The target is a DUF5063 domain-containing protein from Saprospiraceae.

Target sequence: MNTQFKEISAADYQLLVEAIPLIAILIAGADNEIDLKEKTWAEKIVKIRSYHNHFDLKSYYKDVDLQYAELFEKGMAELPVSAEERCSVISNKLSQLNPILRKLPMRTSSQLYTSFLAYAEQIARSSGGILRMMSVSKEETVWIGLPMIDPIFYDDFEEEE

Starting minibinder: MNFKYFSKDFQEYVKRIKELLAKALENESDEALKEVVKLAEEMRKKFPKYFIGYDVVDVIQEIKFN

All structures and outcomes here come from computation, and none has been measured in an experiment.

As a variant of the starting design, L25A+I60V is a weaker predicted binder. Binder Leu25 lies against target Trp41 and Lys44, and alanine holds neither. Binder Ile60 spans target Trp41 and Ile48, while valine reaches only Trp41. Less nonpolar cover is a plausible cause, though either mutation could be responsible. The starting design remains the parent, the one each candidate is made from until something beats it.

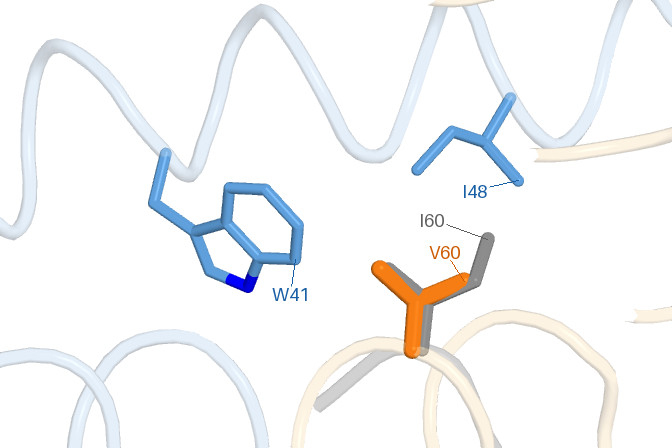
I60V beside target Trp41 and Ile48, with the old side chain in gray, the new one in orange and target residues in blue. Throughout, dashed lines are the polar contacts of just the one model drawn; a bond that most other predictions lack is treated as absent in the text.

The D30V+R44N variant is expected to bind far less tightly than the parent. Binder Asp30 rests against target Lys47, whereas valine only grazes target Tyr51 and offers the lysine no opposite charge. Binder position 44 has no stable contact either way, and the salt bridge from binder Asp55 to target Arg49 disappears.

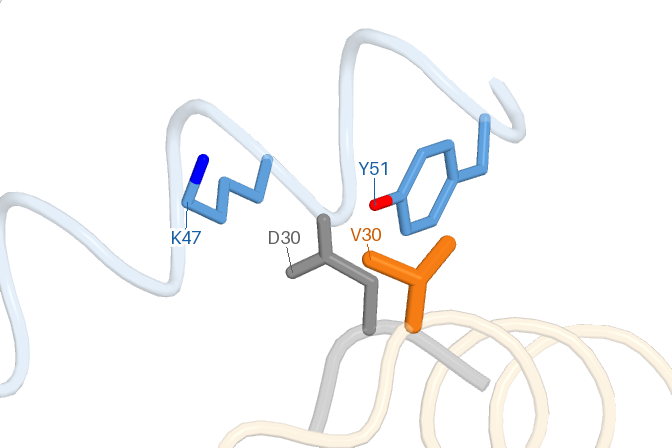
D30V with target Lys47 and Tyr51.

Modelling V37I+D55H suggests poorer binding. Binder Ile37 keeps the valine's target neighbours, Ile48, Tyr51 and His52. Binder Asp55, however, gives up its salt bridge to target Arg49 and hydrogen bond to Gln122, and the histidine leans on target His54 and Phe55. Losing those polar links may outweigh the contacts gained elsewhere.

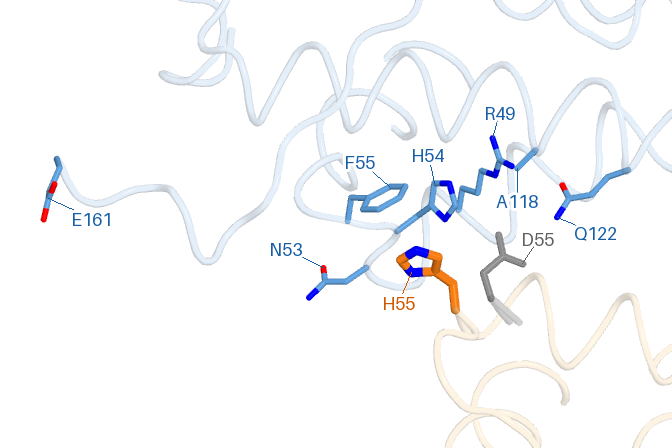
D55H among target Arg49, His54, Phe55 and Gln122.

Carrying K34N+R44V, the binder is predicted to bind worse than the parent. Its Asn34 still meets target Tyr51, and its position 44 still has no regular partner. Binder Asp30 and Glu41 even gain polar bonds to the target, so the contacts don't explain this result.

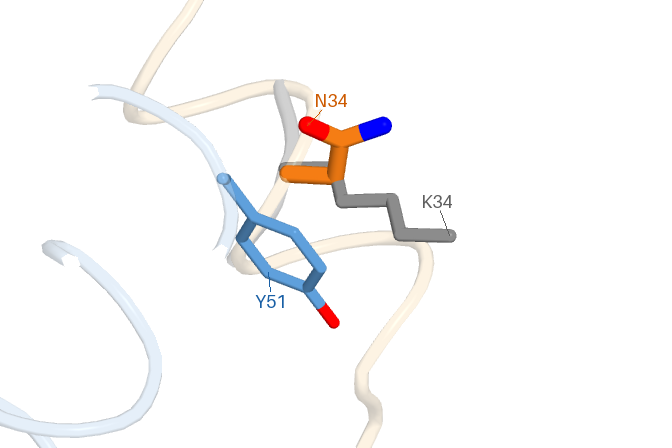
K34N next to target Tyr51.

After L21I+D55Y, the binder is expected to bind much more loosely. In the parent, Leu21 just brushes target Trp41, and Asp55 bonds to target Arg49 and Gln122. The candidate cannot be placed reliably on the target, so a poor fit for the bulky, uncharged tyrosine is only a guess.

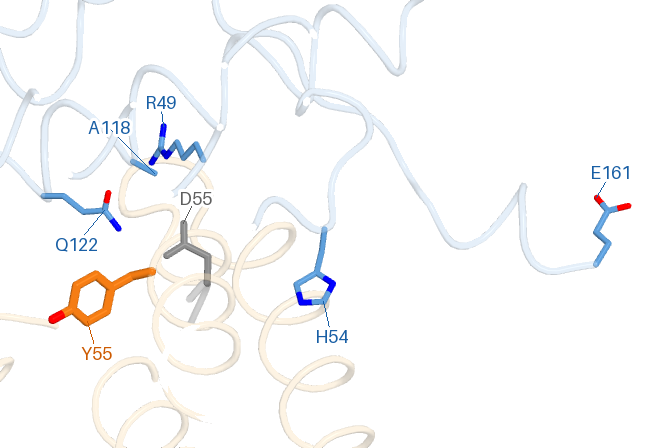
D55Y with target Arg49, His54 and Gln122.

Computed binding strength for D55S+K64I seems lower than for the parent. Binder Ser55 keeps only a faint touch on target Gln122, and Ile64 loses the lysine's contact with target Trp41. Lysine's long, flexible chain may reach that ring where a branched isoleucine cannot. Binder Ile60 also comes away from target Ile48.

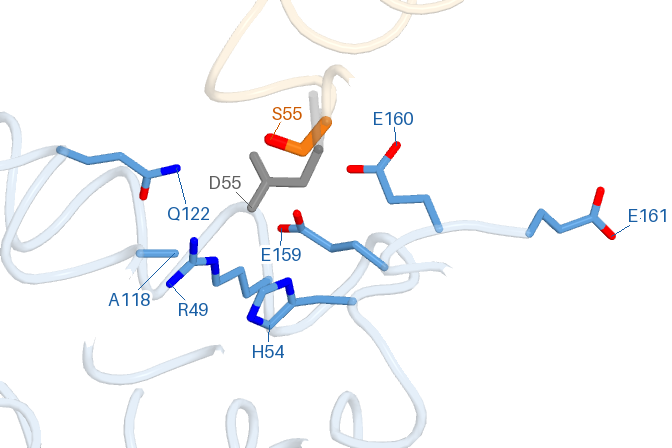
D55S near target Arg49, His54 and Gln122.

As a variant of the parent, L25V+R44K is predicted to be an equally effective binder. Binder Val25 leaves target Trp41 and Lys44 and merely skims Thr40, while binder Lys44 finds no lasting partner. Binder Glu41 gains a hydrogen bond to target His52, perhaps offsetting the lost bridge from binder Asp55 to target Arg49. The parent stays.

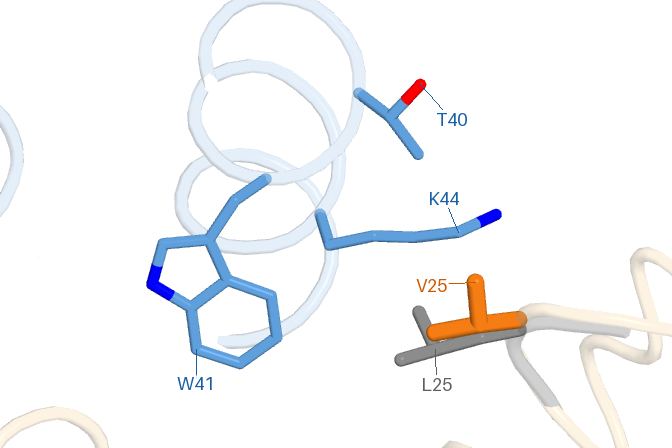
L25V beside target Thr40, Trp41 and Lys44.

The V57F+K64Q variant is expected to bind far less tightly than the parent. On the binder's third helix, Val57 nestles among target Ile45, Ile48 and Gln122, and Lys64 lies on target Trp41. The candidate has no trustworthy bound position, so its contacts are unknown. A phenyl ring may simply be too large for the space that valine fills.

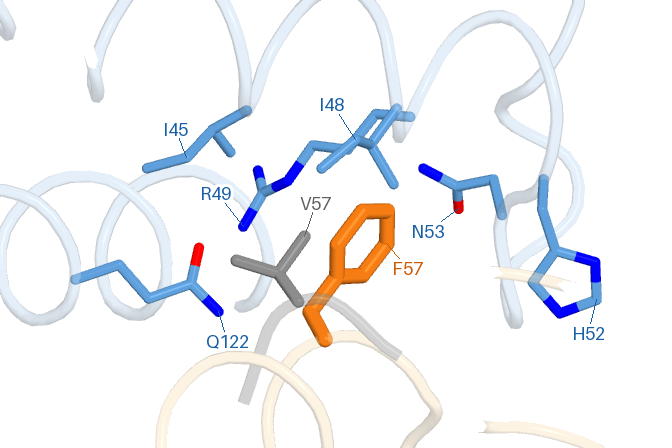
V57F among target Ile45, Ile48 and Gln122.

Modelling L25V+E28D suggests better binding. In the loop after the binder's first helix, Glu28 hardly reaches target Lys44, but Asp28 forms a salt bridge with it. The shorter acid may hold its charge in a better spot. Binder Val25 makes only glancing contacts and brought no gain alongside R44K, which points toward Asp28 without isolating it. This candidate becomes the parent.

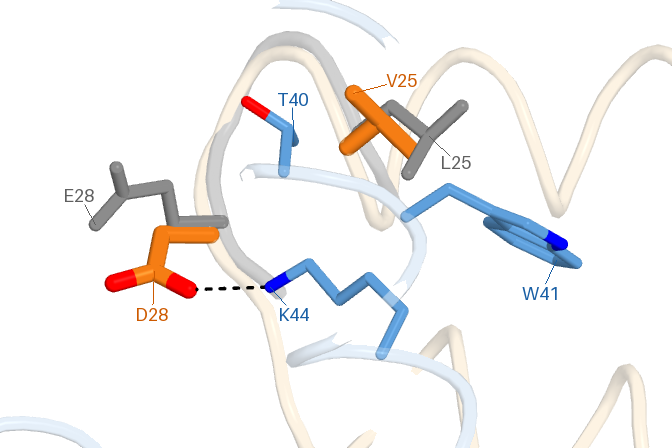
L25V+E28D beside target Thr40, Trp41 and Lys44.

Carrying K34M+F65W, the binder is predicted to bind worse than the new parent. Both positions keep their partners, with Met34 on target Tyr51 and Trp65 on target Ser126. The cost may fall on their neighbours, since binder Leu33 lets go of target Tyr51 and binder Lys64 leaves target Trp41.

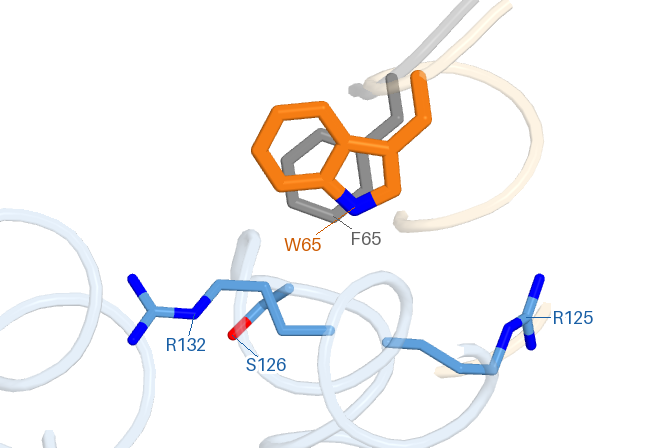
F65W near target Arg125, Ser126 and Arg132.

After D28Y+V57T, the binder is expected to bind much more loosely. Binder Tyr28 only brushes target Lys44, so the salt bridge is gone. Binder Thr57 stays on target Ile45 and Gln122 but loses Ile48, and it brings a hydroxyl into a largely nonpolar spot. Either change could account for the drop.

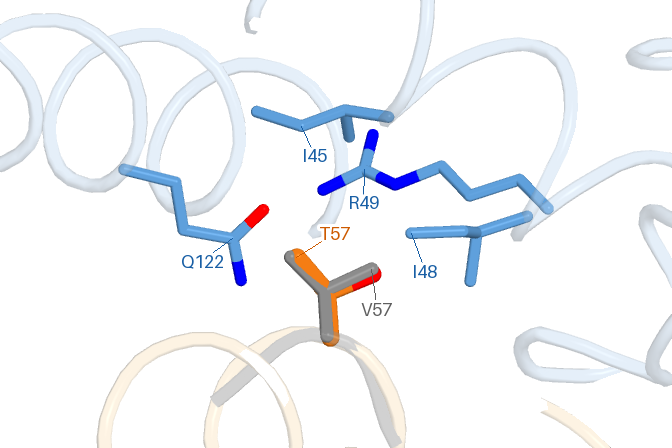
V57T with target Ile45, Ile48 and Gln122.

Computed binding strength for D55S+V57A seems level with the parent. In this parent, Asp55 has only its hydrogen bond to target Gln122, which serine trades for contact with target His54. Binder Ala57 gives up the valine's packing but bonds to target Gln122 through its backbone. Binder Gln61 takes over from Asp58 in hydrogen bonding to that glutamine, and binder Phe65 reaches target Trp41. These gains may balance the losses, and neither mutation is kept.

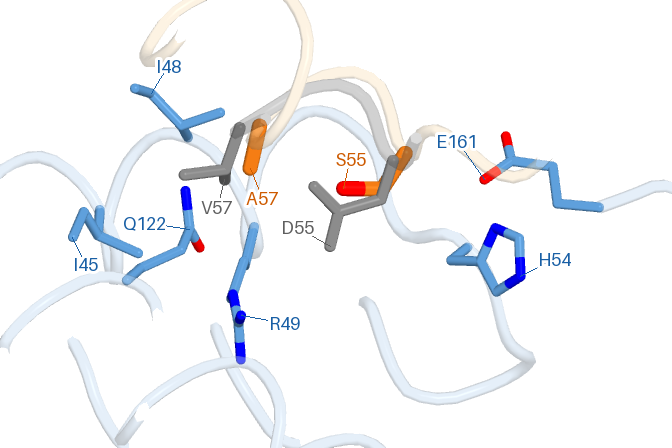
D55S+V57A among target Ile45, Ile48, His54 and Gln122.

As a variant of the parent, S29D+V56I is a far stronger predicted binder. Binder position 29, in a loop, has no lasting target contact as serine or aspartate, and Ile56 sits on target His52 as the valine did. The new contacts arise elsewhere: binder Arg44 hydrogen bonds to target His52, binder Glu41 bonds to the backbone of target Asn53, and binder Asp30 settles on target Lys47. Isoleucine's extra carbon may help seat the histidine, though Asp29 could contribute indirectly. Both mutations go into the new parent.

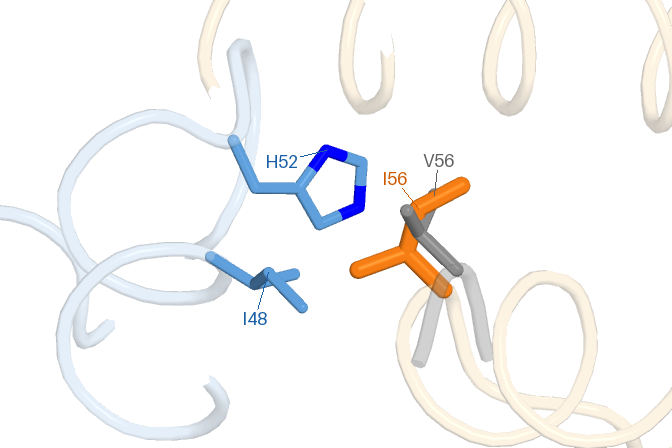
V56I beside target Ile48 and His52.

The I56V+K64H variant is expected to bind less tightly than the parent. Binder Val56 still meets target His52, His64 still meets target Trp41, and binder Phe65 joins it there, so the contacts offer no clear reason. The result fits a preference for isoleucine at 56, but the second mutation prevents a clean test.

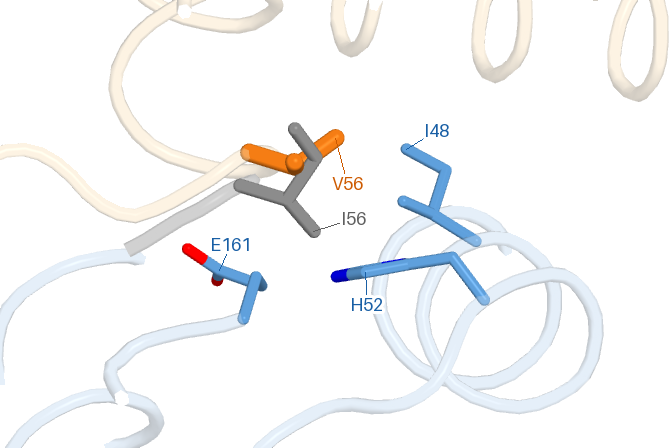
I56V with target Ile48 and His52.

Modelling V37K+E41D suggests much poorer binding. On the binder's second helix, Lys37 keeps target Tyr51 and His52 but loses Ile48, a nonpolar neighbour that probably suits a charge badly. The shorter Asp41 drops the glutamate's hydrogen bonds to target His52 and Asn53. The whole binder shifts, bringing its first helix onto target Leu131 and Lys37 while its Leu33 and Lys34 leave target Tyr51.

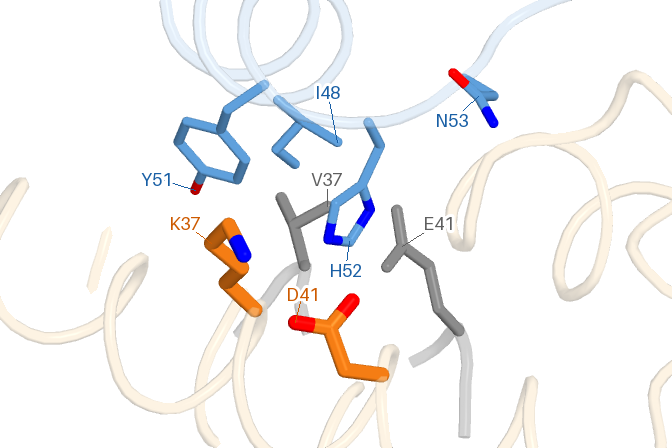
V37K+E41D near target Ile48, Tyr51, His52 and Asn53.

Carrying R44K+D55S, the binder is predicted to bind worse than the parent. Binder Arg44 now has a hydrogen bond to target His52 to lose, and lysine does not keep it. Binder Ser55 forfeits the salt bridge to target Arg49 and only skims Gln122. Each mutation appeared earlier in a pair with no net effect, so their cost may depend on the bonds the parent already makes.

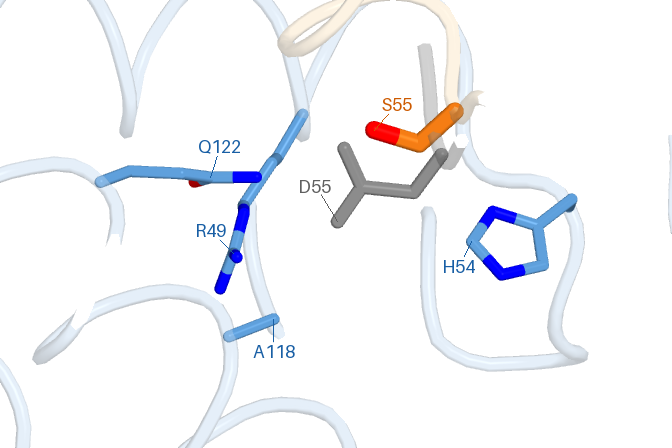
D55S with target Arg49, His54 and Gln122.

After A24Q+K64M, the binder is expected to bind far more loosely. Binder Gln24 hydrogen bonds to target Lys44, which alanine scarcely reached, but binder Asp28 loses its salt bridge to that lysine, possibly through competition. Binder Met64 stays on target Trp41 as the lysine did, while binder Leu21 leaves that ring and Asp30 leaves target Lys47.

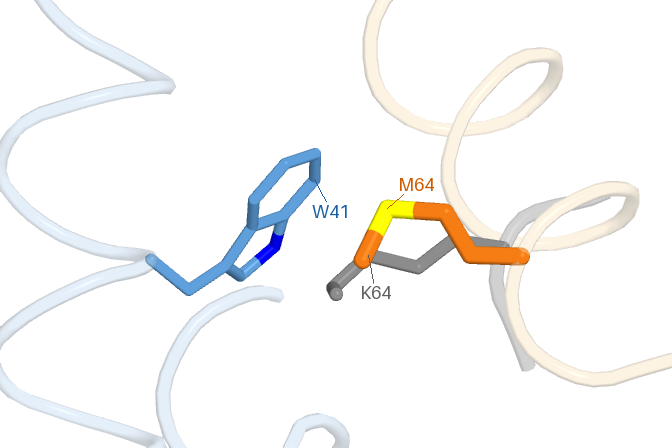
K64M next to target Trp41.

Computed binding strength for E41N+D55K seems lower than for the parent. Binder Asn41 loses the hydrogen bonds to target His52 and Asn53, and binder Arg44 loses its own to His52. Binder Lys55 rests on target Ala118 instead of bonding to Arg49 and Gln122, perhaps repelled by the arginine. A new salt bridge from binder Asp58 to target Arg125 apparently does not compensate.

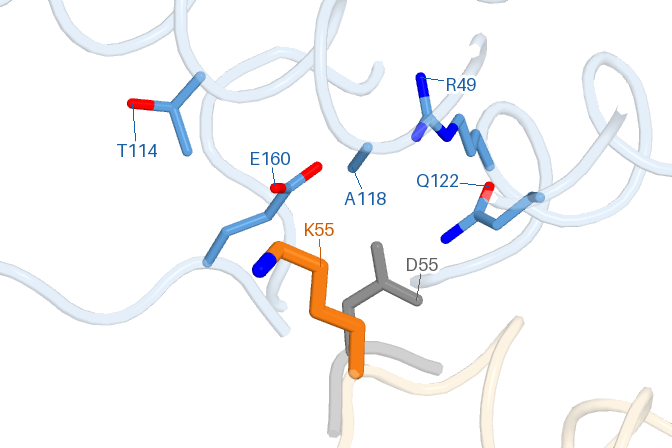
D55K among target Arg49, Ala118 and Gln122.

The best design overall carries L25V+E28D+S29D+V56I. It is predicted to bind far better than the start, and its interface is modelled with confidence.

Final minibinder: MNFKYFSKDFQEYVKRIKELLAKAVENDDDEALKEVVKLAEEMRKKFPKYFIGYDIVDVIQEIKFN

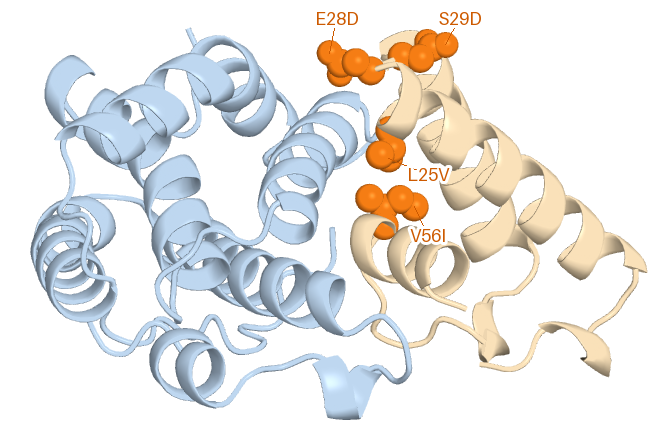
The final complex, with the target in pale blue, the binder in pale orange and the side chains that differ from the start as orange spheres.

For this target, the predictions favor nonpolar cover over target Trp41, Ile45, Ile48 and Tyr51, supplied by binder Leu21, Leu33, Val37, Val57 and Ile60, with Gln61 and Lys64 also on the tryptophan. Around target His52 they favor isoleucine at binder position 56, together with the long polar side chains of Glu41 and Arg44. They also favor aspartates at binder positions 28, 30 and 55, facing target Lys44, Lys47 and Arg49 respectively, and hydrogen bonds from binder Asp55 and Asp58 to target Gln122.

Since every mutation came in a pair, the warnings are tentative. On the binder, the predictions argue against a ring or a positive charge at 55, phenylalanine or threonine at 57, lysine at 37, shorter side chains at 41 or 60, replacing Lys64, and anything that breaks the Asp28 salt bridge.